A minibinder against a polymer-forming cytoskeletal protein

The target was a polymer-forming cytoskeletal protein from Chloroflexota, or possibly one domain of it. Its site consisted mostly of β-strands, with hydrophobic side chains lying beside an edge available for backbone hydrogen bonding. All the structures and effects on binding described here came from computation, and none was measured.

Target sequence: MFGREKTQKTTPVIPVAKIETIIGPNAHFQGDIQSDGGVRIDGIFEGSIDITGNLVIGEGAKLIAEVNANNISISGAIKGNISGNRVEILETGRVWGDLTINSLLLNEGAYLRGQTTMHGDIEPPLIEPPKPRPAAEPASATIVDVAPRPQADR

Starting binder sequence: GSKKVTYTLYIDIKDDDGDTYLSINLTSENNGDDYEDLLEIVESIKESAEGEDVKEMNYIIERHEEQ

Predicted structure:
Amino acid sequence: MFGREKTQKTTPVIPVAKIETIIGPNAHFQGDIQSDGGVRIDGIFEGSIDITGNLVIGEGAKLIAEVNANNISISGAIKGNISGNRVEILETGRVWGDLTINSLLLNEGAYLRGQTTMHGDIEPPLIEPPKPRPAAEPASATIVDVAPRPQADR
Amino acid sequence: GSKKVTYTLYIDIKDDDGDTYLSINLTSENNGDDYEDLLEIVESIKESAEGEDVKEMNYIIERHEEQ
């Protein structure tokens, strides 16, 4: 109410590059990675990855990890729980574990075994009574009939 | 018992405001080239961070032997 309007400010210095952590194909590490930047893993890793940037799991990579990231690109093998915004499993990608994500893209040849839960911020319409869930939620490769929309019905 | 040498990489990189931007602890599980593999991780971070978008870079590689 007592508003100072925030004028648009152009910051003269905007960082362009993000820090990237790259674990090479010969590496075998155990530990924890926390980052505001991106991570690429091409080797063997066990532990946790908690980043706000993007995660790339390379074709030769083998992970046993809990993962939280923004966008996650998977060409290698990972076992564990994966939370994020968007997951893409490429043709060589192999995933064993549960996904909690907003968007999933499966390329031809991808392998996914586990439960996928998609949490959008959009509630379904309530014009019709909610239907009972007749079975487990569809597998991630099933056609999703709900497109996430900002459904701010007034 | 048998002695095992492991290497642990600690990285703590801060932005211009002094807030932590990257926090890593990684312990090697292999023998052989584990130290060199950690150095390559450090080099990848240095290359991406040397662009003036971080204020403080701090990293340590420690060698651990079981006594």

In the starting model, the second strand of the 67-residue binder paired with the target from His28 to Asp36. The binder's helix lay alongside, covering the target's Ile19, Thr21, Ile22, Ile23 and Phe29. Each variant was made from, and compared with, the best design so far, called the parent sequence.

Engineered into the starting design, S28Q and A49I were predicted to loosen binding greatly. The binder's Ser28, on the pairing strand, had rested against target Phe29, and Ala49, in the helix, against target Ile19. Both small residues grew and may have crowded the interface, but the variant could not be docked reliably enough to tell.

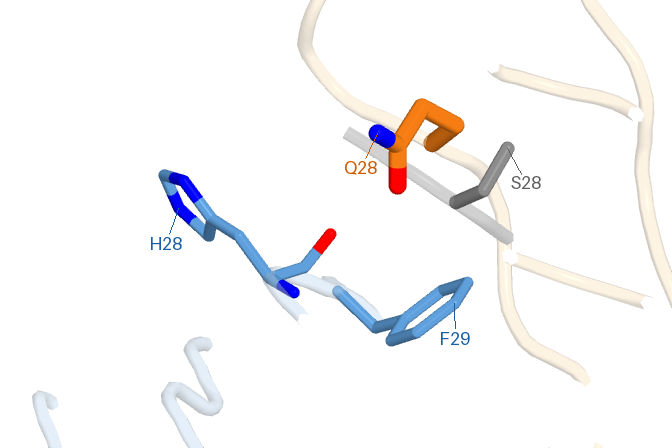
S28Q beside target His28 and Phe29, with the old side chain gray, the new one orange and target residues blue, as in all the close-ups. Here and below, any dashes link polar atoms that lie close in one sampled model; the discussion ignores those that don't recur across predictions.

With T27R and S44N installed, the design was a better binder in the model. Arg27 kept the strand's backbone pairing with target Gln30. In the helix, Asn44 still lay against target Ile22 but gave up serine's hydrogen bond to that residue's backbone. Elsewhere, binder Asn25 gained a hydrogen bond to the backbone of target Asp32, and Leu26 reached target Ile23. The pair may have seated the strand more snugly, and both substitutions entered the parent sequence.

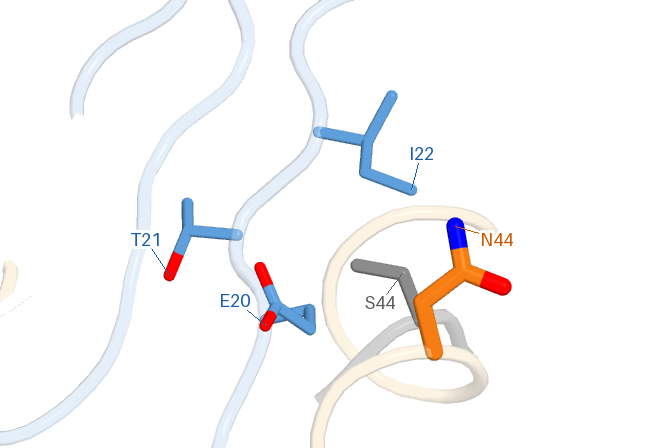
S44N with target Glu20, Thr21 and Ile22.

The next variant combined I13T and Y21W, and predicted binding worsened. Binder Ile13, on the first strand, had only grazed target Ile19, and threonine made no lasting contact. At the start of the pairing strand, Trp21 kept the backbone bond to target Asp36 but lost tyrosine's packing against Ile19 and Asp36. Uncovering the hydrophobic Ile19 was a plausible cost.

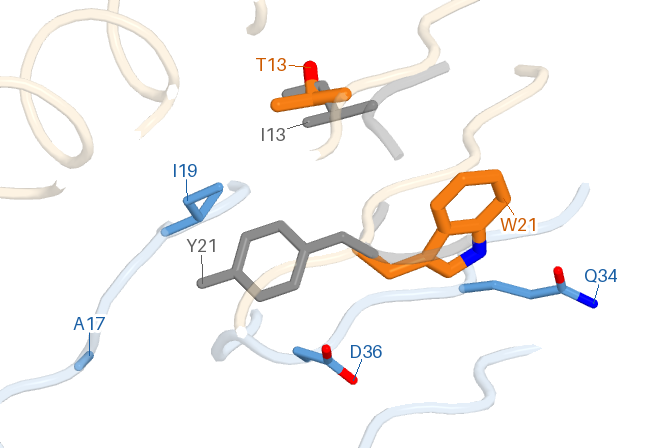
Y21W and I13T with target Ala17, Ile19, Gln34 and Asp36.

When it came to L22R and L38I, computed binding got worse. The strand's Leu22 had touched target Ile19 and Ser35. Arginine left Ile19 and formed salt bridges with target Glu20 and Asp36, but also came near the like-charged Lys18. In the helix, Ile38 still met target Phe29. Binder Tyr21 lost its backbone bond to Asp36, and binder Ile24 lost contact with target Thr21, so the salt bridges apparently did not pay for a disturbed strand.

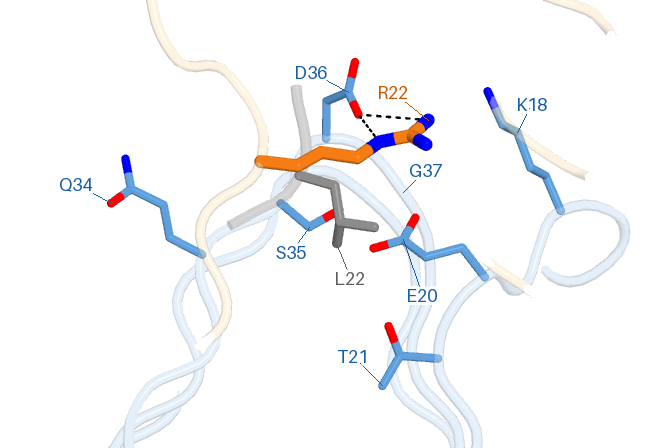
L22R with target Lys18, Glu20, Thr21 and Gln34 through Gly37.

For E29D and I45F, the model expected binding to fall steeply. Binder Glu29, in the loop after the pairing strand, had bonded to the backbone of target His28 and to Gln30, while the helix's Ile45 had leaned on target Ile19. No trustworthy complex emerged. Aspartate's shorter reach or phenylalanine's bulk could have been responsible.

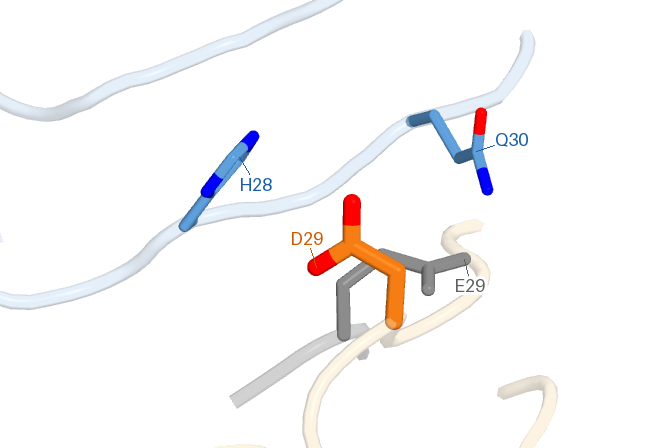
E29D with target His28 and Gln30.

Carrying N30D, the binder was predicted to bind about as well as the parent sequence. Its loop residue Asn30 had hydrogen-bonded to the backbone of target Asn26 and touched His28. Aspartate kept neither contact and the binder shifted, suggesting that these peripheral interactions were dispensable. The substitution was not retained.

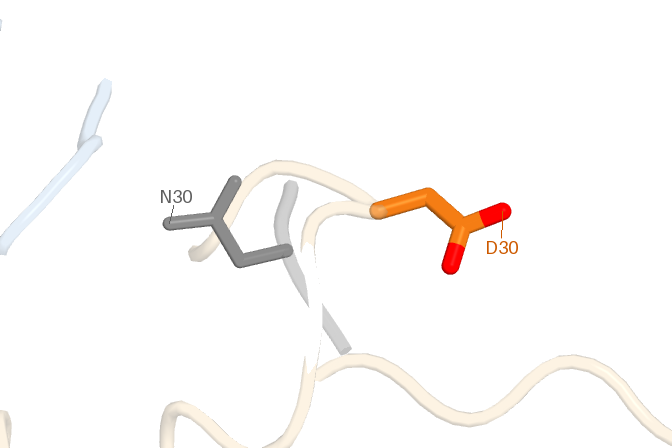
N30D, with the old binder laid onto the new pose and no target residue close enough to draw.

Introduced into the parent sequence, D53K tightened predicted binding. Neither aspartate nor lysine at this loop position held a steady contact with the target, so the contacts did not explain the gain. Reversing a charge on an acidic binder might have eased long-range repulsion from the site's carboxylates, but that was conjecture. Lys53 was carried forward.

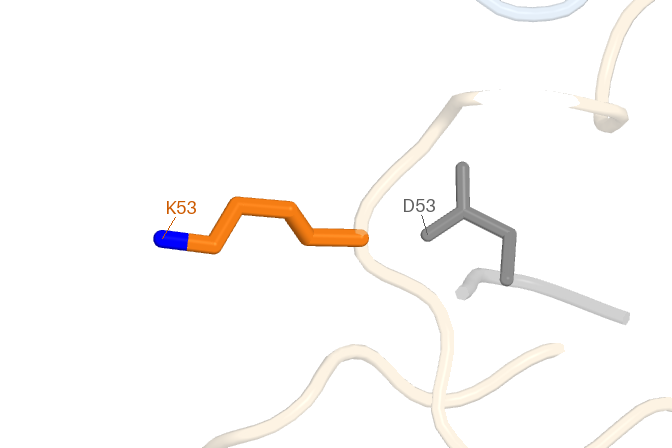
D53K, with the old binder laid onto the new pose and no target residue near enough to show.

With Y21A and I45P in place, the modelled binder was far inferior. Ala21 still bonded to the backbone of target Asp36 and added a bond to Ser35, but lost tyrosine's packing on Ile19, Asp36 and Gly37. Pro45 gave up isoleucine's contacts with target Ile19 and Thr21, and the binder moved. Proline lacks the amide hydrogen a helix needs, so distortion may have compounded the lost packing.

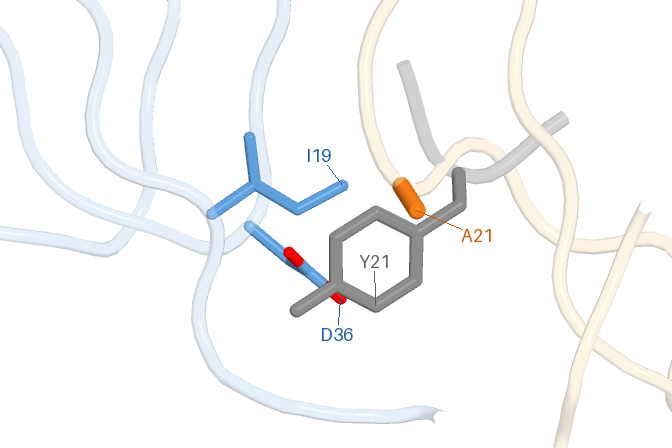
Y21A with target Ile19 and Asp36, the old binder laid onto the new pose.

Another variant carried N44D alone, and predicted binding worsened sharply. Binder Asn44 had sat against target Ile22, whereas aspartate only brushed Ile22 and Glu20. The binder shifted, and its Asp37 came off target Phe29. Since the two side chains are nearly the same shape, charge was the likely cause: a carboxylate would be poorly accommodated between a hydrophobic residue and another acid.

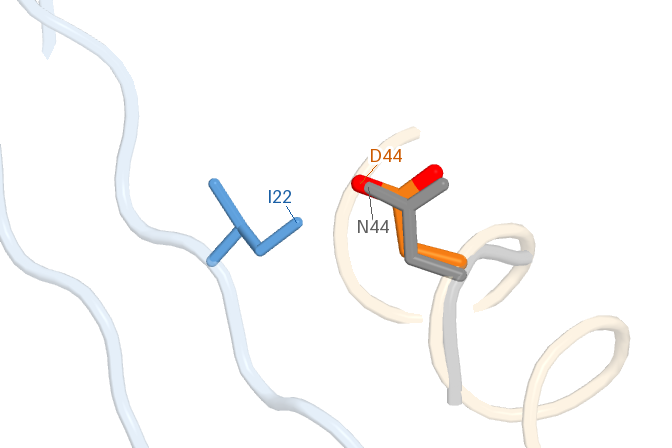
N44D with target Ile22, the old binder laid onto the new pose.

As for E29F and A49F, computed binding got much worse. The binder's new Phe29 lay against target His28, Phe29 and Gln30 but lost glutamate's hydrogen bonds to His28 and Gln30. Phe49 met target Glu20 instead of Ile19, and binder Tyr21 and Ser48 also lost Ile19. The ring may have pried the helix off that residue, although damage at either end of the interface could have accounted for the result.

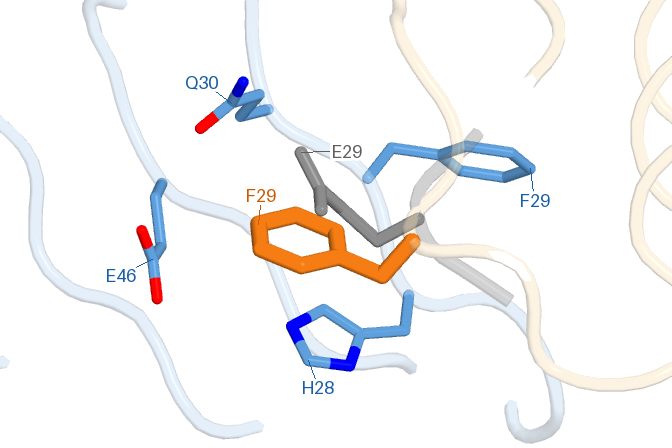
E29F with target His28, Phe29, Gln30 and Glu46.

For I13V and Y21I, the model expected binding to rise. Binder Val13 only skimmed target Ile19, which isoleucine had packed against. Ile21 dropped tyrosine's contact with target Gly37 but kept the backbone bond to Asp36 and, unlike tryptophan or alanine, the packing on Ile19 and Asp36. No contact was gained at either position, though β-branched isoleucine may have steadied the strand. Both substitutions joined the parent sequence.

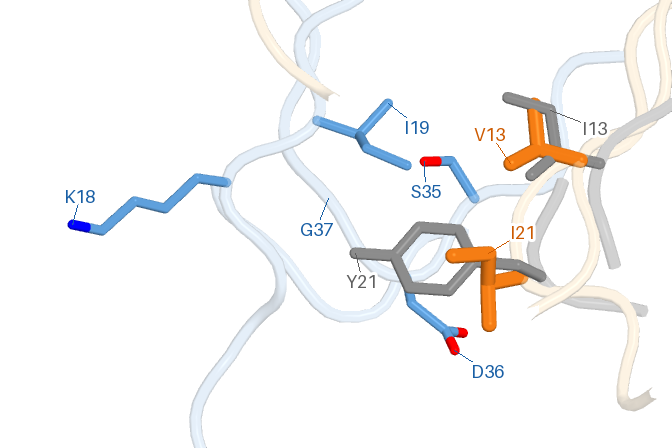
Y21I and I13V with target Lys18, Ile19, Ser35, Asp36 and Gly37.

Carrying S28V and M57F, the binder was predicted to be weaker than the parent sequence. Val28 touched target Phe29 just as serine had, and position 57, on the binder's third strand, stayed out of steady contact. Binder Leu22 and Ile45 even gained packing on target Ile19, so the contacts left the decline unexplained.

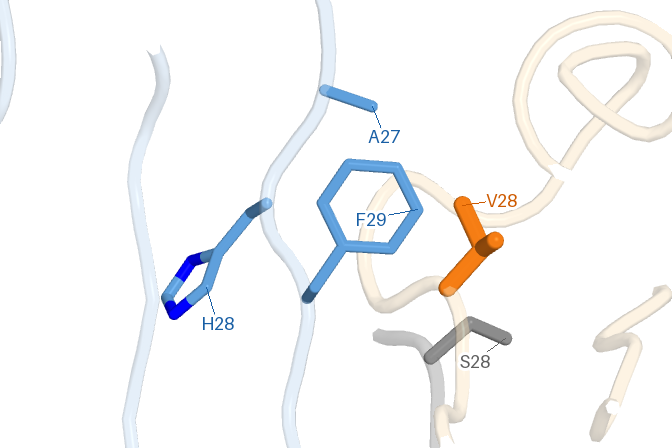
S28V with target Ala27, His28 and Phe29.

Built into the parent sequence, L22V and S23R left predicted binding about the same. Binder Val22 traded leucine's contact with target Ser35 for one with Ile19, and Arg23 kept the backbone pairing with target Gln34. That bond needs no particular side chain, which may explain the tolerance. Neither substitution was kept.

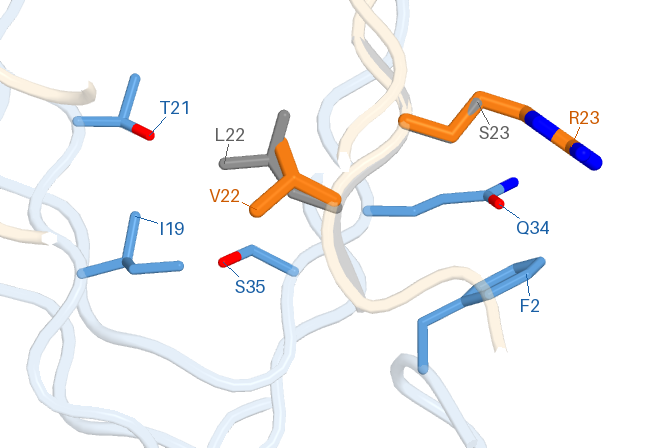
L22V and S23R with target Phe2, Ile19, Thr21, Gln34 and Ser35.

With K46R installed, the design was an equivalent binder in the model. The pose shifted, but this helix position kept its positive charge and made no persistent target contact with either side chain. The parent sequence stayed as it was.

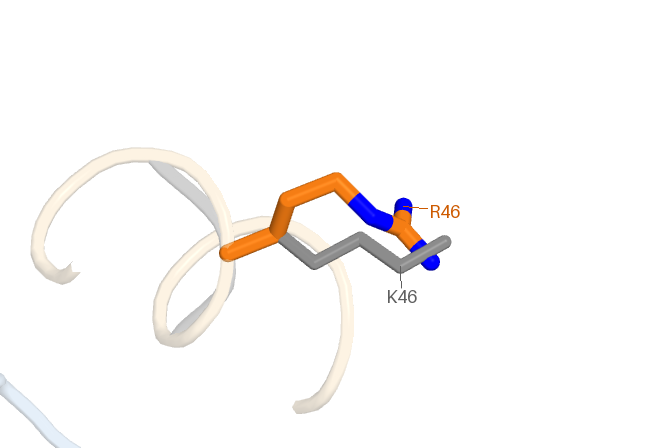
K46R, with no target residue close enough to draw.

S23R was then paired with I41L, and predicted binding worsened. Arg23 again preserved the bond to target Gln34. In the helix, Ile41 had packed against target Phe29, whereas leucine made only glancing contact with Thr21, Ile22, Ile23 and Phe29. Binder Asn25 also lost hydrogen bonds to target Asp32. Because Arg23 had been tolerated alongside Val22, the altered branching at position 41 was the likelier cause.

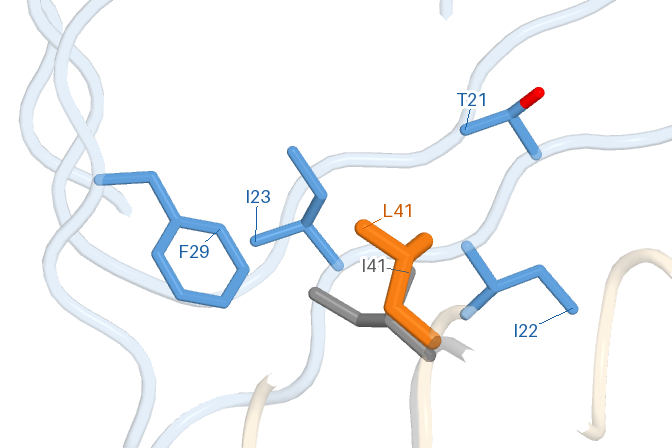
I41L with target Thr21, Ile22, Ile23 and Phe29.

When it came to S28Y and E52D, computed binding got far worse. Binder Tyr28 spread across target Ala27 and Phe29, the pose changed, and neighboring Glu29 lost its packing on target His28. In the loop after the helix, Glu52 had lain against target Lys18 and bonded to its backbone, but the shorter aspartate scarcely reached it. Crowding at one end and lost reach at the other were both plausible.

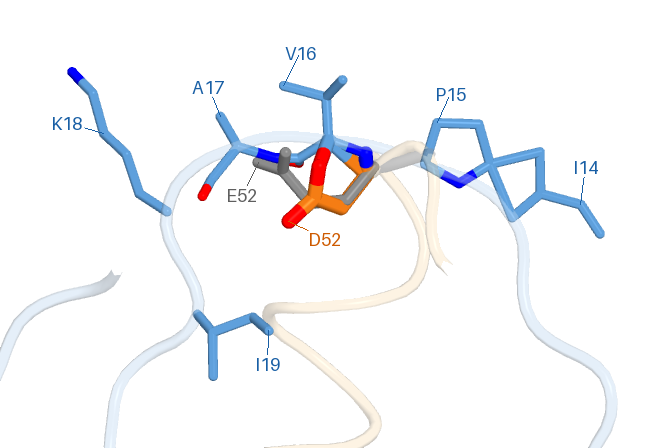
E52D with target Ile14 through Ile19, the old binder laid onto the new pose.

For E52R, the model expected binding to hold. Binder Arg52 abandoned target Lys18, rested on Ala17 and formed a salt bridge with Asp36. One set of polar contacts seemed to replace another with no net benefit, and Glu52 was retained.

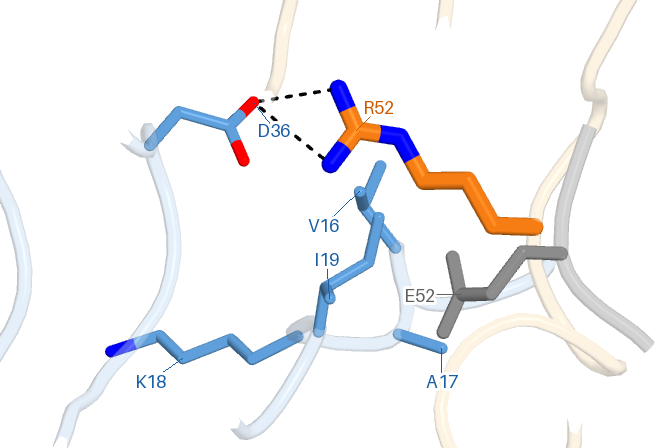
E52R with target Val16, Ala17, Lys18, Ile19 and Asp36.

The best design overall carried I13V, Y21I, T27R, S44N and D53K. It was predicted to bind far better than the starting design, with a confidently modelled interface.

Final binder sequence: GSKKVTYTLYIDVKDDDGDTILSINLRSENNGDDYEDLLEIVENIKESAEGEKVKEMNYIIERHEEQ

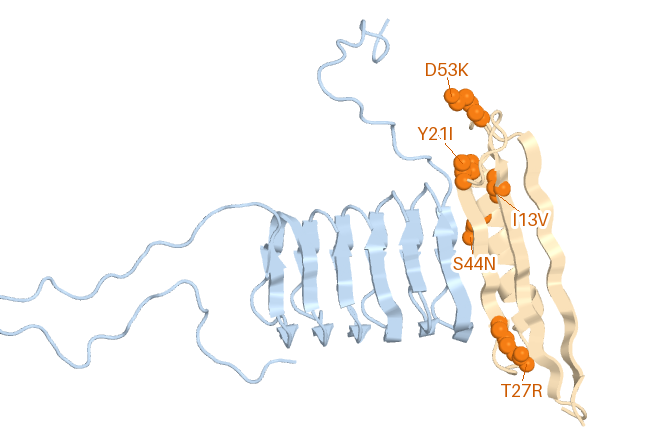
The whole final complex, with the target pale blue, the binder pale orange and side chains that differ from the start as orange spheres.

Against this target, the predictions favored an unbroken strand pairing, with binder positions 21, 23, 25, 27 and 29 bonded to the backbones of target Asp36, Gln34, Asp32, Gln30 and His28. Positions 23 and 27 accepted arginine, while Asn25 added hydrogen bonds to Asp32. Aliphatic side chains supplied much of the packing: binder Leu26 against target Ile23, Phe29, Ile33 and Phe45, Ile24 against Thr21 and Ile33, and Leu38 and Ile41 against Phe29. Target Ile19 was covered by binder Ile21, Ser48 and Ala49.

The predictions also favored a neutral polar residue at binder position 44, lysine over aspartate at 53, and a long charged side chain at 52. The clearest thing to avoid was aspartate at 44. Enlarging Ser28 or Ala49, replacing Glu29, Ile41 or Ile45, and putting arginine at 22 or tryptophan or alanine at 21 all accompanied weaker predicted binding, though only in paired substitutions that left the blame uncertain.